A tyrosine set between a valine and a leucine along one helix is the most distinctive residue of this site, marking a hydrophobic stretch among many charged side chains. It belongs to the target, a TraR/DksA family transcriptional regulator from Pseudomonadota.

Target: MSEFEEVKLVLYEMLEELDERLAKITEDVRHTDEPVEKDFSEQATQNENNEVQDYLGNSARTEIAMIKQAISRIDSGEYGVCQVCGEPINIERLKVIPYSNMCVKCASVASH

Starting binder: NRRLRFLRDLLELLFYLYERQKIILKKLEEYLENSDDPEEREYLREEIDETEQKLKEIEERIEEVEAKMAS

Here is the predicted structure of the unmutated complex.
């Protein structure tokens, strides 16, 4: 029995929560058969699409990718190893951020 | 109203991200409190600062969306 099966369930739950919310937003900004008021409503929607893409590109999509990678690494037996320095990631860090691919030291350096 | 639905759904994502960052912050603070390694404590303080900055960024985005809903 893998010691990371509980972590994998947590990761799937996090992924589902993000996917559900992003799917709603994606549907909201997609062109639909619904009438669109020509001058103001369409322009405001386009501006809001740009703002969402800006935020999602920096945060939610990156996080989804990291969650998927963490699940894959659990399946391949590579979970819990820092991708930068190759050292084990402290288990306490994995309890806080289960999709982390870096130890605390490397994550701190990368943020600069 | 499709615009309002978009803004409401965006707020729900932002609130979810905010609440999760609050949980992460609390757990980082507990981790720091239980750490005896000076080097580890220094990195945890940096990560706590980064998490606090992310919370501020999400709050600002929430305010921006709320302002758009009022206009």

All structures and binding outcomes here are computational predictions, not measurements. The 71-residue minibinder meets the target with two helices, and each variant is made from the current lead and compared with it.

E47N leaves predicted binding about the same. On the binder's second helix, Glu47 forms a salt bridge with target Arg93. Asparagine hydrogen-bonds to that arginine instead and touches target Val104, so a neutral polar partner seems adequate. The starting design remains the current lead.

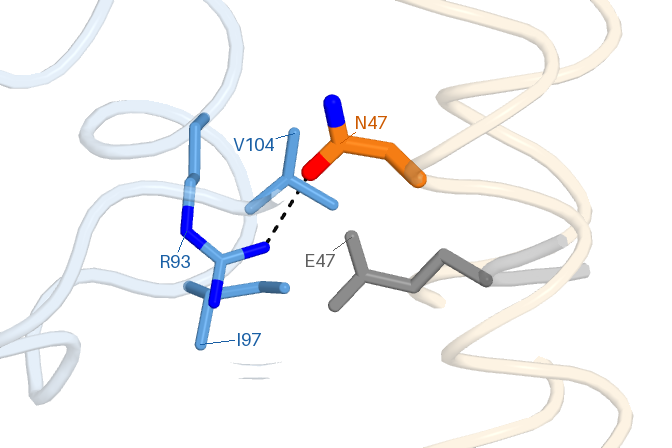
E47N, with the old side chain in gray, the new one in orange, and target Arg93, Ile97 and Val104 in blue. These views use one predicted model apiece and draw its polar contacts as dashes; only those that persist from model to model count as bonds in the text.

Together, R3N, F6P, Y43E and E47Y are predicted to impair binding. On the first helix, binder Phe6 lies against target Ile25, Asp28, Val29, Glu48 and Val52, whereas proline keeps only Asp28. Binder position 3 trades a salt bridge with target Glu48 for contact with Thr32. Binder Glu43 and Tyr47 both touch target Val104, but the Lys105 contact and Arg93 salt bridge go. Replacing a well-packed ring with proline is a plausible cause, though it isn't isolated.

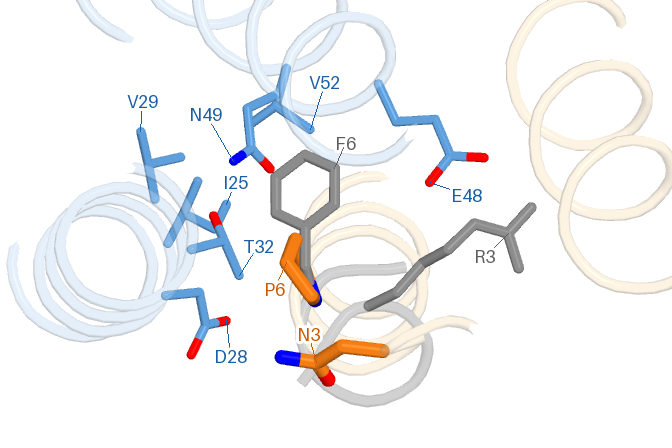
F6P and R3N near target Ile25, Asp28, Val29, Thr32, Glu48 and Val52.

With D9E, predicted affinity is lower. Binder Asp9, on the first helix, rests against target Lys24 near the like-charged Asp28. Glutamate also reaches target Ile25, but binder Phe6 loses target Asp28 and Val29, and binder Glu12 loses its salt bridge to Lys24. The extra length may unsettle its neighbours.

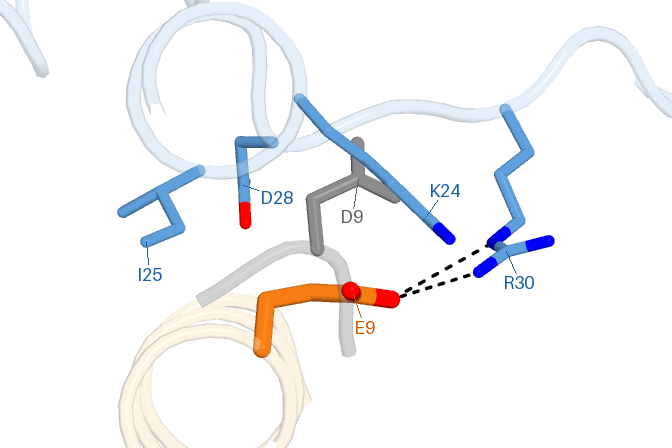
D9E beside target Lys24, Ile25, Asp28 and Arg30.

The variant combining D9K and E47V scores far below the current lead. It cannot be placed reliably on the target, so there are no new contacts to interpret. Lysine could repel target Lys24, and valine cannot form the salt bridge to target Arg93, but their effects are inseparable here.

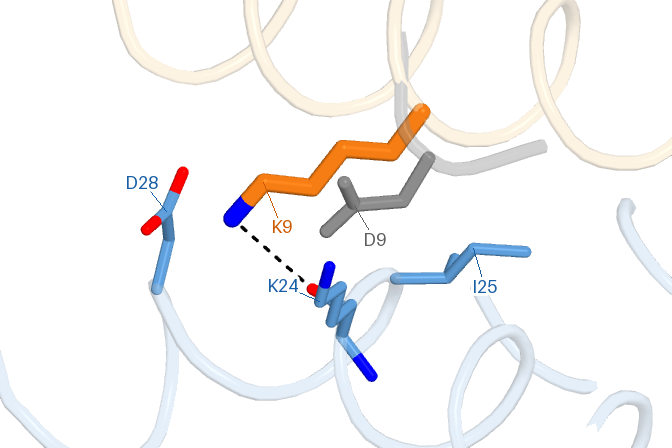
D9K with target Lys24, Ile25 and Asp28.

F6N, Y16H, R20E and E47M together give much lower predicted affinity, with no dependable binding arrangement. The changes remove the binder's Phe6 ring, replace Tyr16 where it lies along target Glu17, Leu18 and Arg21, and take away the salt-bridge partners of target Glu63 and Arg93. No single change can be blamed.

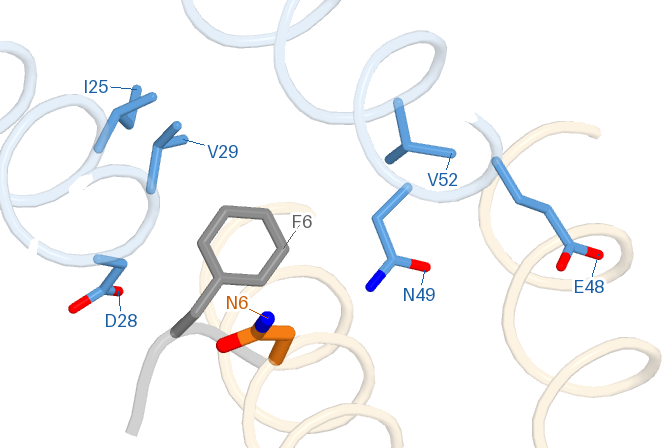
F6N among target Ile25, Asp28, Val29, Glu48 and Val52.

E40F is predicted to impair binding. Binder Glu40, on the second helix, hydrogen-bonds to target Asn90, while phenylalanine only grazes target Glu92. Binder Tyr31 also loses its hydrogen bond to Asn90. This polar patch apparently offers little to a nonpolar ring.

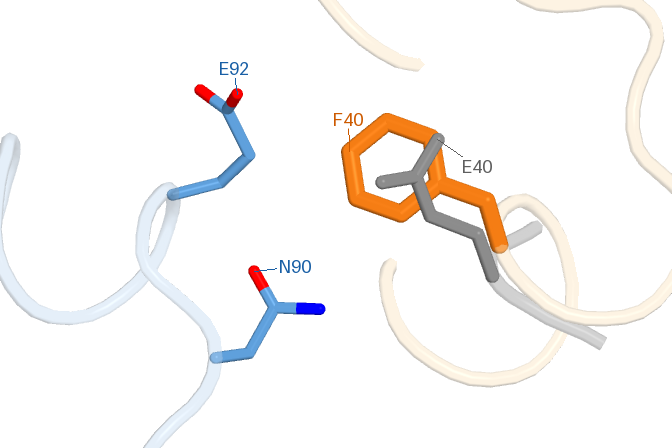
E40F near target Asn90 and Glu92, with the old binder overlaid on the new pose.

Pairing D9E with K27P puts the variant far below the current lead. Both positions keep their target neighbours, Lys24 and Val96 respectively, but the salt bridges from binder Arg3 to target Glu48 and binder Glu12 to target Lys24 disappear. D9E alone costs less, which suggests that proline adds damage, probably by disrupting backbone hydrogen bonding within the first helix.

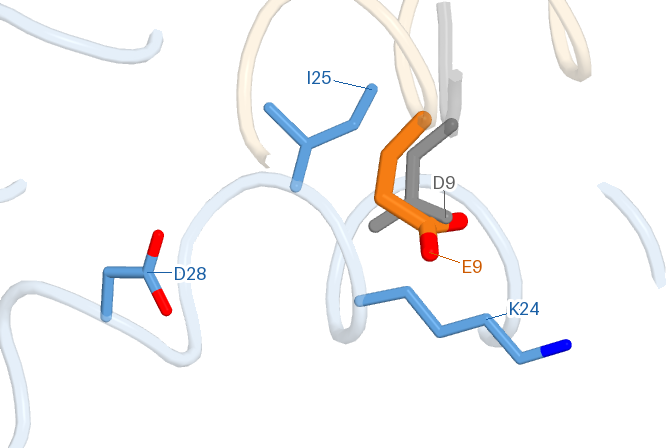
D9E next to target Lys24, Ile25 and Asp28.

R61L makes little difference to predicted affinity. Binder Arg61, on the second helix, leans on target Tyr55. Leucine does the same and reaches target Val52 too, so the arginine may be serving mainly as a hydrocarbon surface. The change is not carried forward.

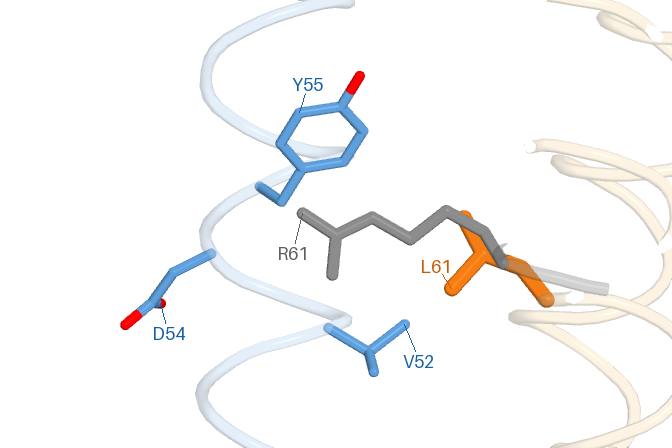
R61L beside target Val52, Asp54 and Tyr55.

K27Y scores below the current lead. Binder Lys27 touches target Val96, and tyrosine extends that to Glu92, Arg93 and Ile97. Meanwhile, binder Leu28 loses Val96, binder Tyr31 its hydrogen bond to target Asn90, and binder Glu12 its salt bridge to target Lys24. The large ring may gain its contacts at the expense of the surrounding fit.

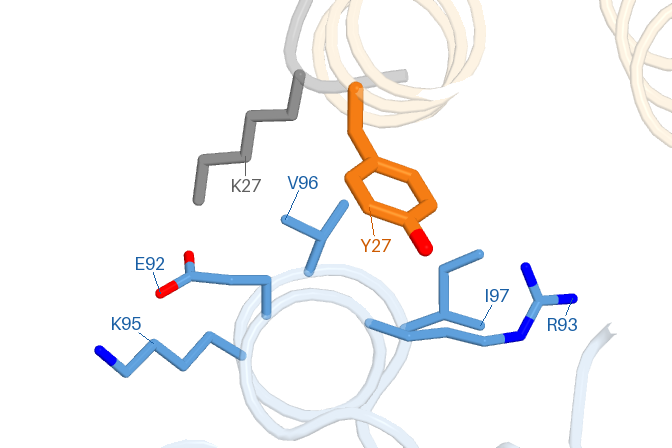
K27Y with target Glu92, Arg93, Val96 and Ile97.

Predicted binding is essentially unchanged by E50R, which is not kept. On the second helix, binder Glu50 hydrogen-bonds to target Ser111, which arginine merely brushes. Binder Glu46 and Glu47 lose their links to target Ser108 and Arg93, but binder Tyr43 gains a hydrogen bond to Arg93, perhaps compensating.

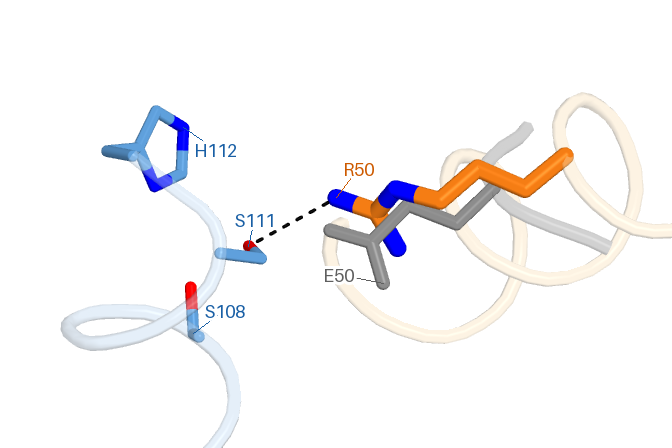
E50R near target Ser108, Ser111 and His112.

R20E on its own is predicted to improve binding, and this variant becomes the current lead. The local contacts don't explain it, since a salt bridge from the first helix to target Glu63 gives way to neighbouring negative charges. Farther off, binder Arg2 and Arg3 gain salt bridges to target Glu48 and Glu51 respectively, and binder Phe6 reaches Glu51. The helix may therefore settle more favorably overall.

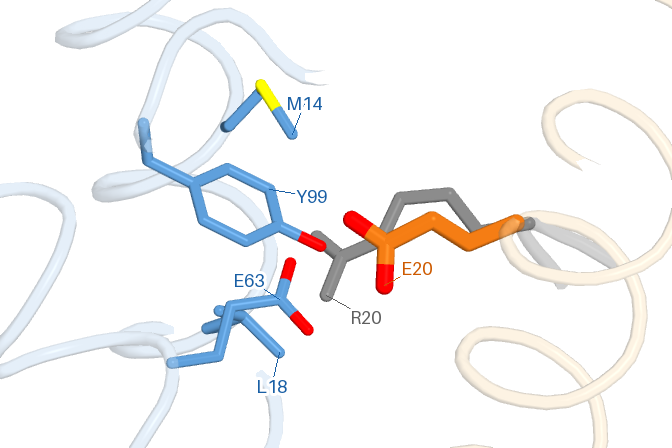
R20E among target Met14, Leu18, Glu63 and Tyr99.

Adding F6D and E47H lowers predicted affinity sharply, and the modelled complex is too uncertain to read. Aspartate would put a charge where the binder's ring meets target Ile25, Val29 and Val52, with acidic side chains close by. Histidine would probably weaken the pairing with target Arg93. Either could contribute.

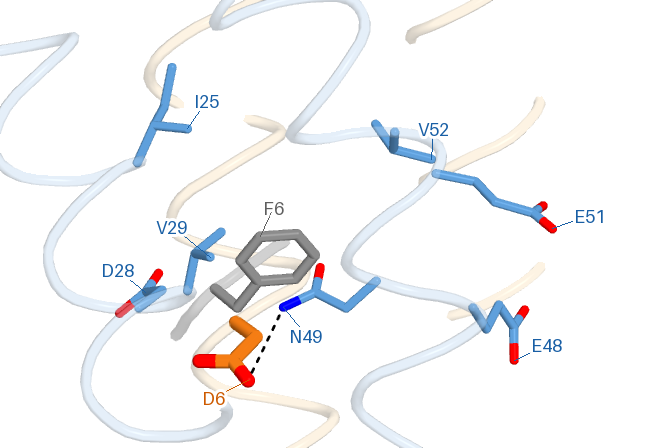
F6D with target Ile25, Asp28, Val29, Glu48, Glu51 and Val52.

For E50H, predicted affinity is lower. The hydrogen bond to target Ser111 is replaced by a glancing contact with Ser108, and binder Tyr43 and Glu46 both lose their hold on Ser108. Arginine at this position was tolerated in the earlier lead, so the cost may reflect poorer compensation nearby more than the missing Ser111 bond.

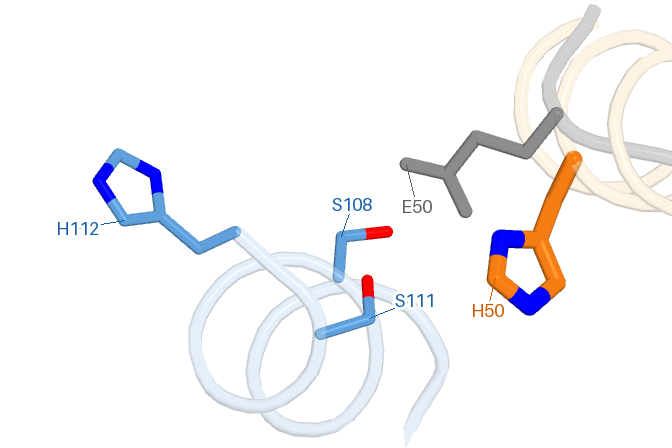
E50H beside target Ser108, Ser111 and His112.

F6Y with L10Q scores above the current lead, and both changes are carried forward. Binder Tyr6 keeps a ring against target Asp28 and Val29 but shifts from Ile25, Glu48, Glu51 and Val52 toward Thr45, Asn49 and Gln53. A turn along the helix, binder Leu10 touches target Ile25, Tyr55 and Leu56, while its replacement meets Asn49, Val52 and Leu56. Both new side chains hydrogen-bond to target Gln53. Adding polar bonds while retaining aromatic packing may explain the gain, though neither change is tested alone.

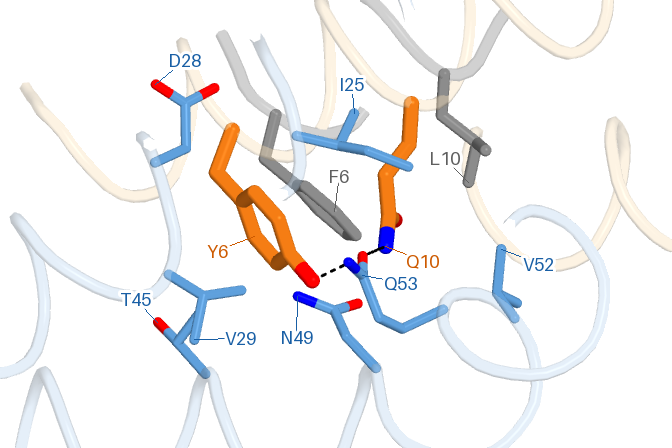
F6Y and L10Q near target Asp28, Val29, Asn49, Val52 and Gln53.

The combination of R2P, K27H, Y43A and K68R has higher predicted affinity and becomes the current lead. Binder His27 adds target Glu92 and Arg93 to the existing Val96 contact. The other changes shed interactions. Binder Pro2 gives up a hydrogen bond to the backbone of target His31, and binder Ala43 keeps target Val104 but loses Lys105 and Ser108. Binder Arg68 only skims target Asn49, where lysine hydrogen-bonds to both Asn49 and the Glu48 backbone.

Elsewhere, binder Asp37 gains a salt bridge to target Lys105, while binder Tyr31 and Ile58 meet target Val104 and Tyr55 respectively. The small alanine might let its neighbours approach, but the credit belongs to the whole set.

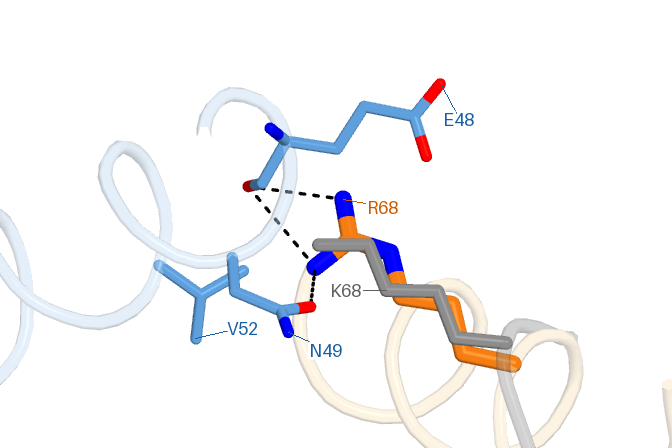
K68R beside target Glu48, Asn49 and Val52.

K56A scores about level with the current lead and is not kept. Neither lysine nor alanine at this second-helix position makes lasting contact with the target. New contacts elsewhere, including a salt bridge from binder Arg5 to target Asp28, bring no clear predicted benefit.

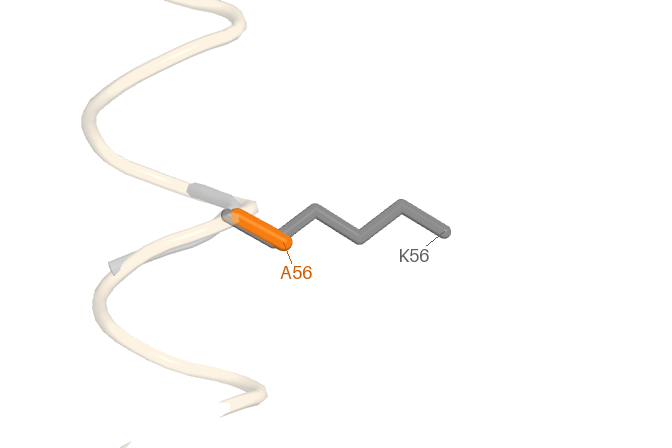
K56A, with no target residue near enough to be drawn.

The best design overall carries R2P, F6Y, L10Q, R20E, K27H, Y43A and K68R. It scores far above the starting binder, and its interface is confidently predicted.

Final binder: NPRLRYLRDQLELLFYLYEEQKIILKHLEEYLENSDDPEEREALREEIDETEQKLKEIEERIEEVEARMAS

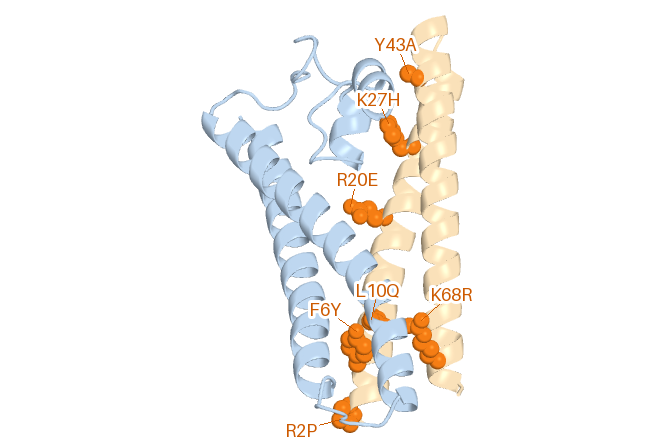
The whole final complex, with the target in pale blue, the binder in pale orange, and side chains that differ from the start as orange spheres.

For this target, the predictions favor an aromatic ring at binder position 6 against target Asp28 and Val29, with the best result coming from Tyr6 alongside Gln10. Binder Leu13, Leu14 and Tyr16 supply nonpolar surface across target Leu18, Arg21 and Leu56, while binder Ile58, Arg61 and Val65 cover target Tyr55 and Val52. Leucine serves about equally well at position 61. Aspartate is favored over glutamate at binder position 9, and glutamate over arginine at 20, despite the nearby target Glu63.

Around target Arg93, Val96 and Val104, the favored combination includes binder His27 and a small Ala43. Polar side chains suit the neighbouring binder positions, with glutamate at 40 and 50 and either glutamate or asparagine at 47. The predictions argue against phenylalanine at 40, histidine at 50, and tyrosine or proline at 27. They also disfavor every variant that loses the ring at position 6, although each of those carries other changes too.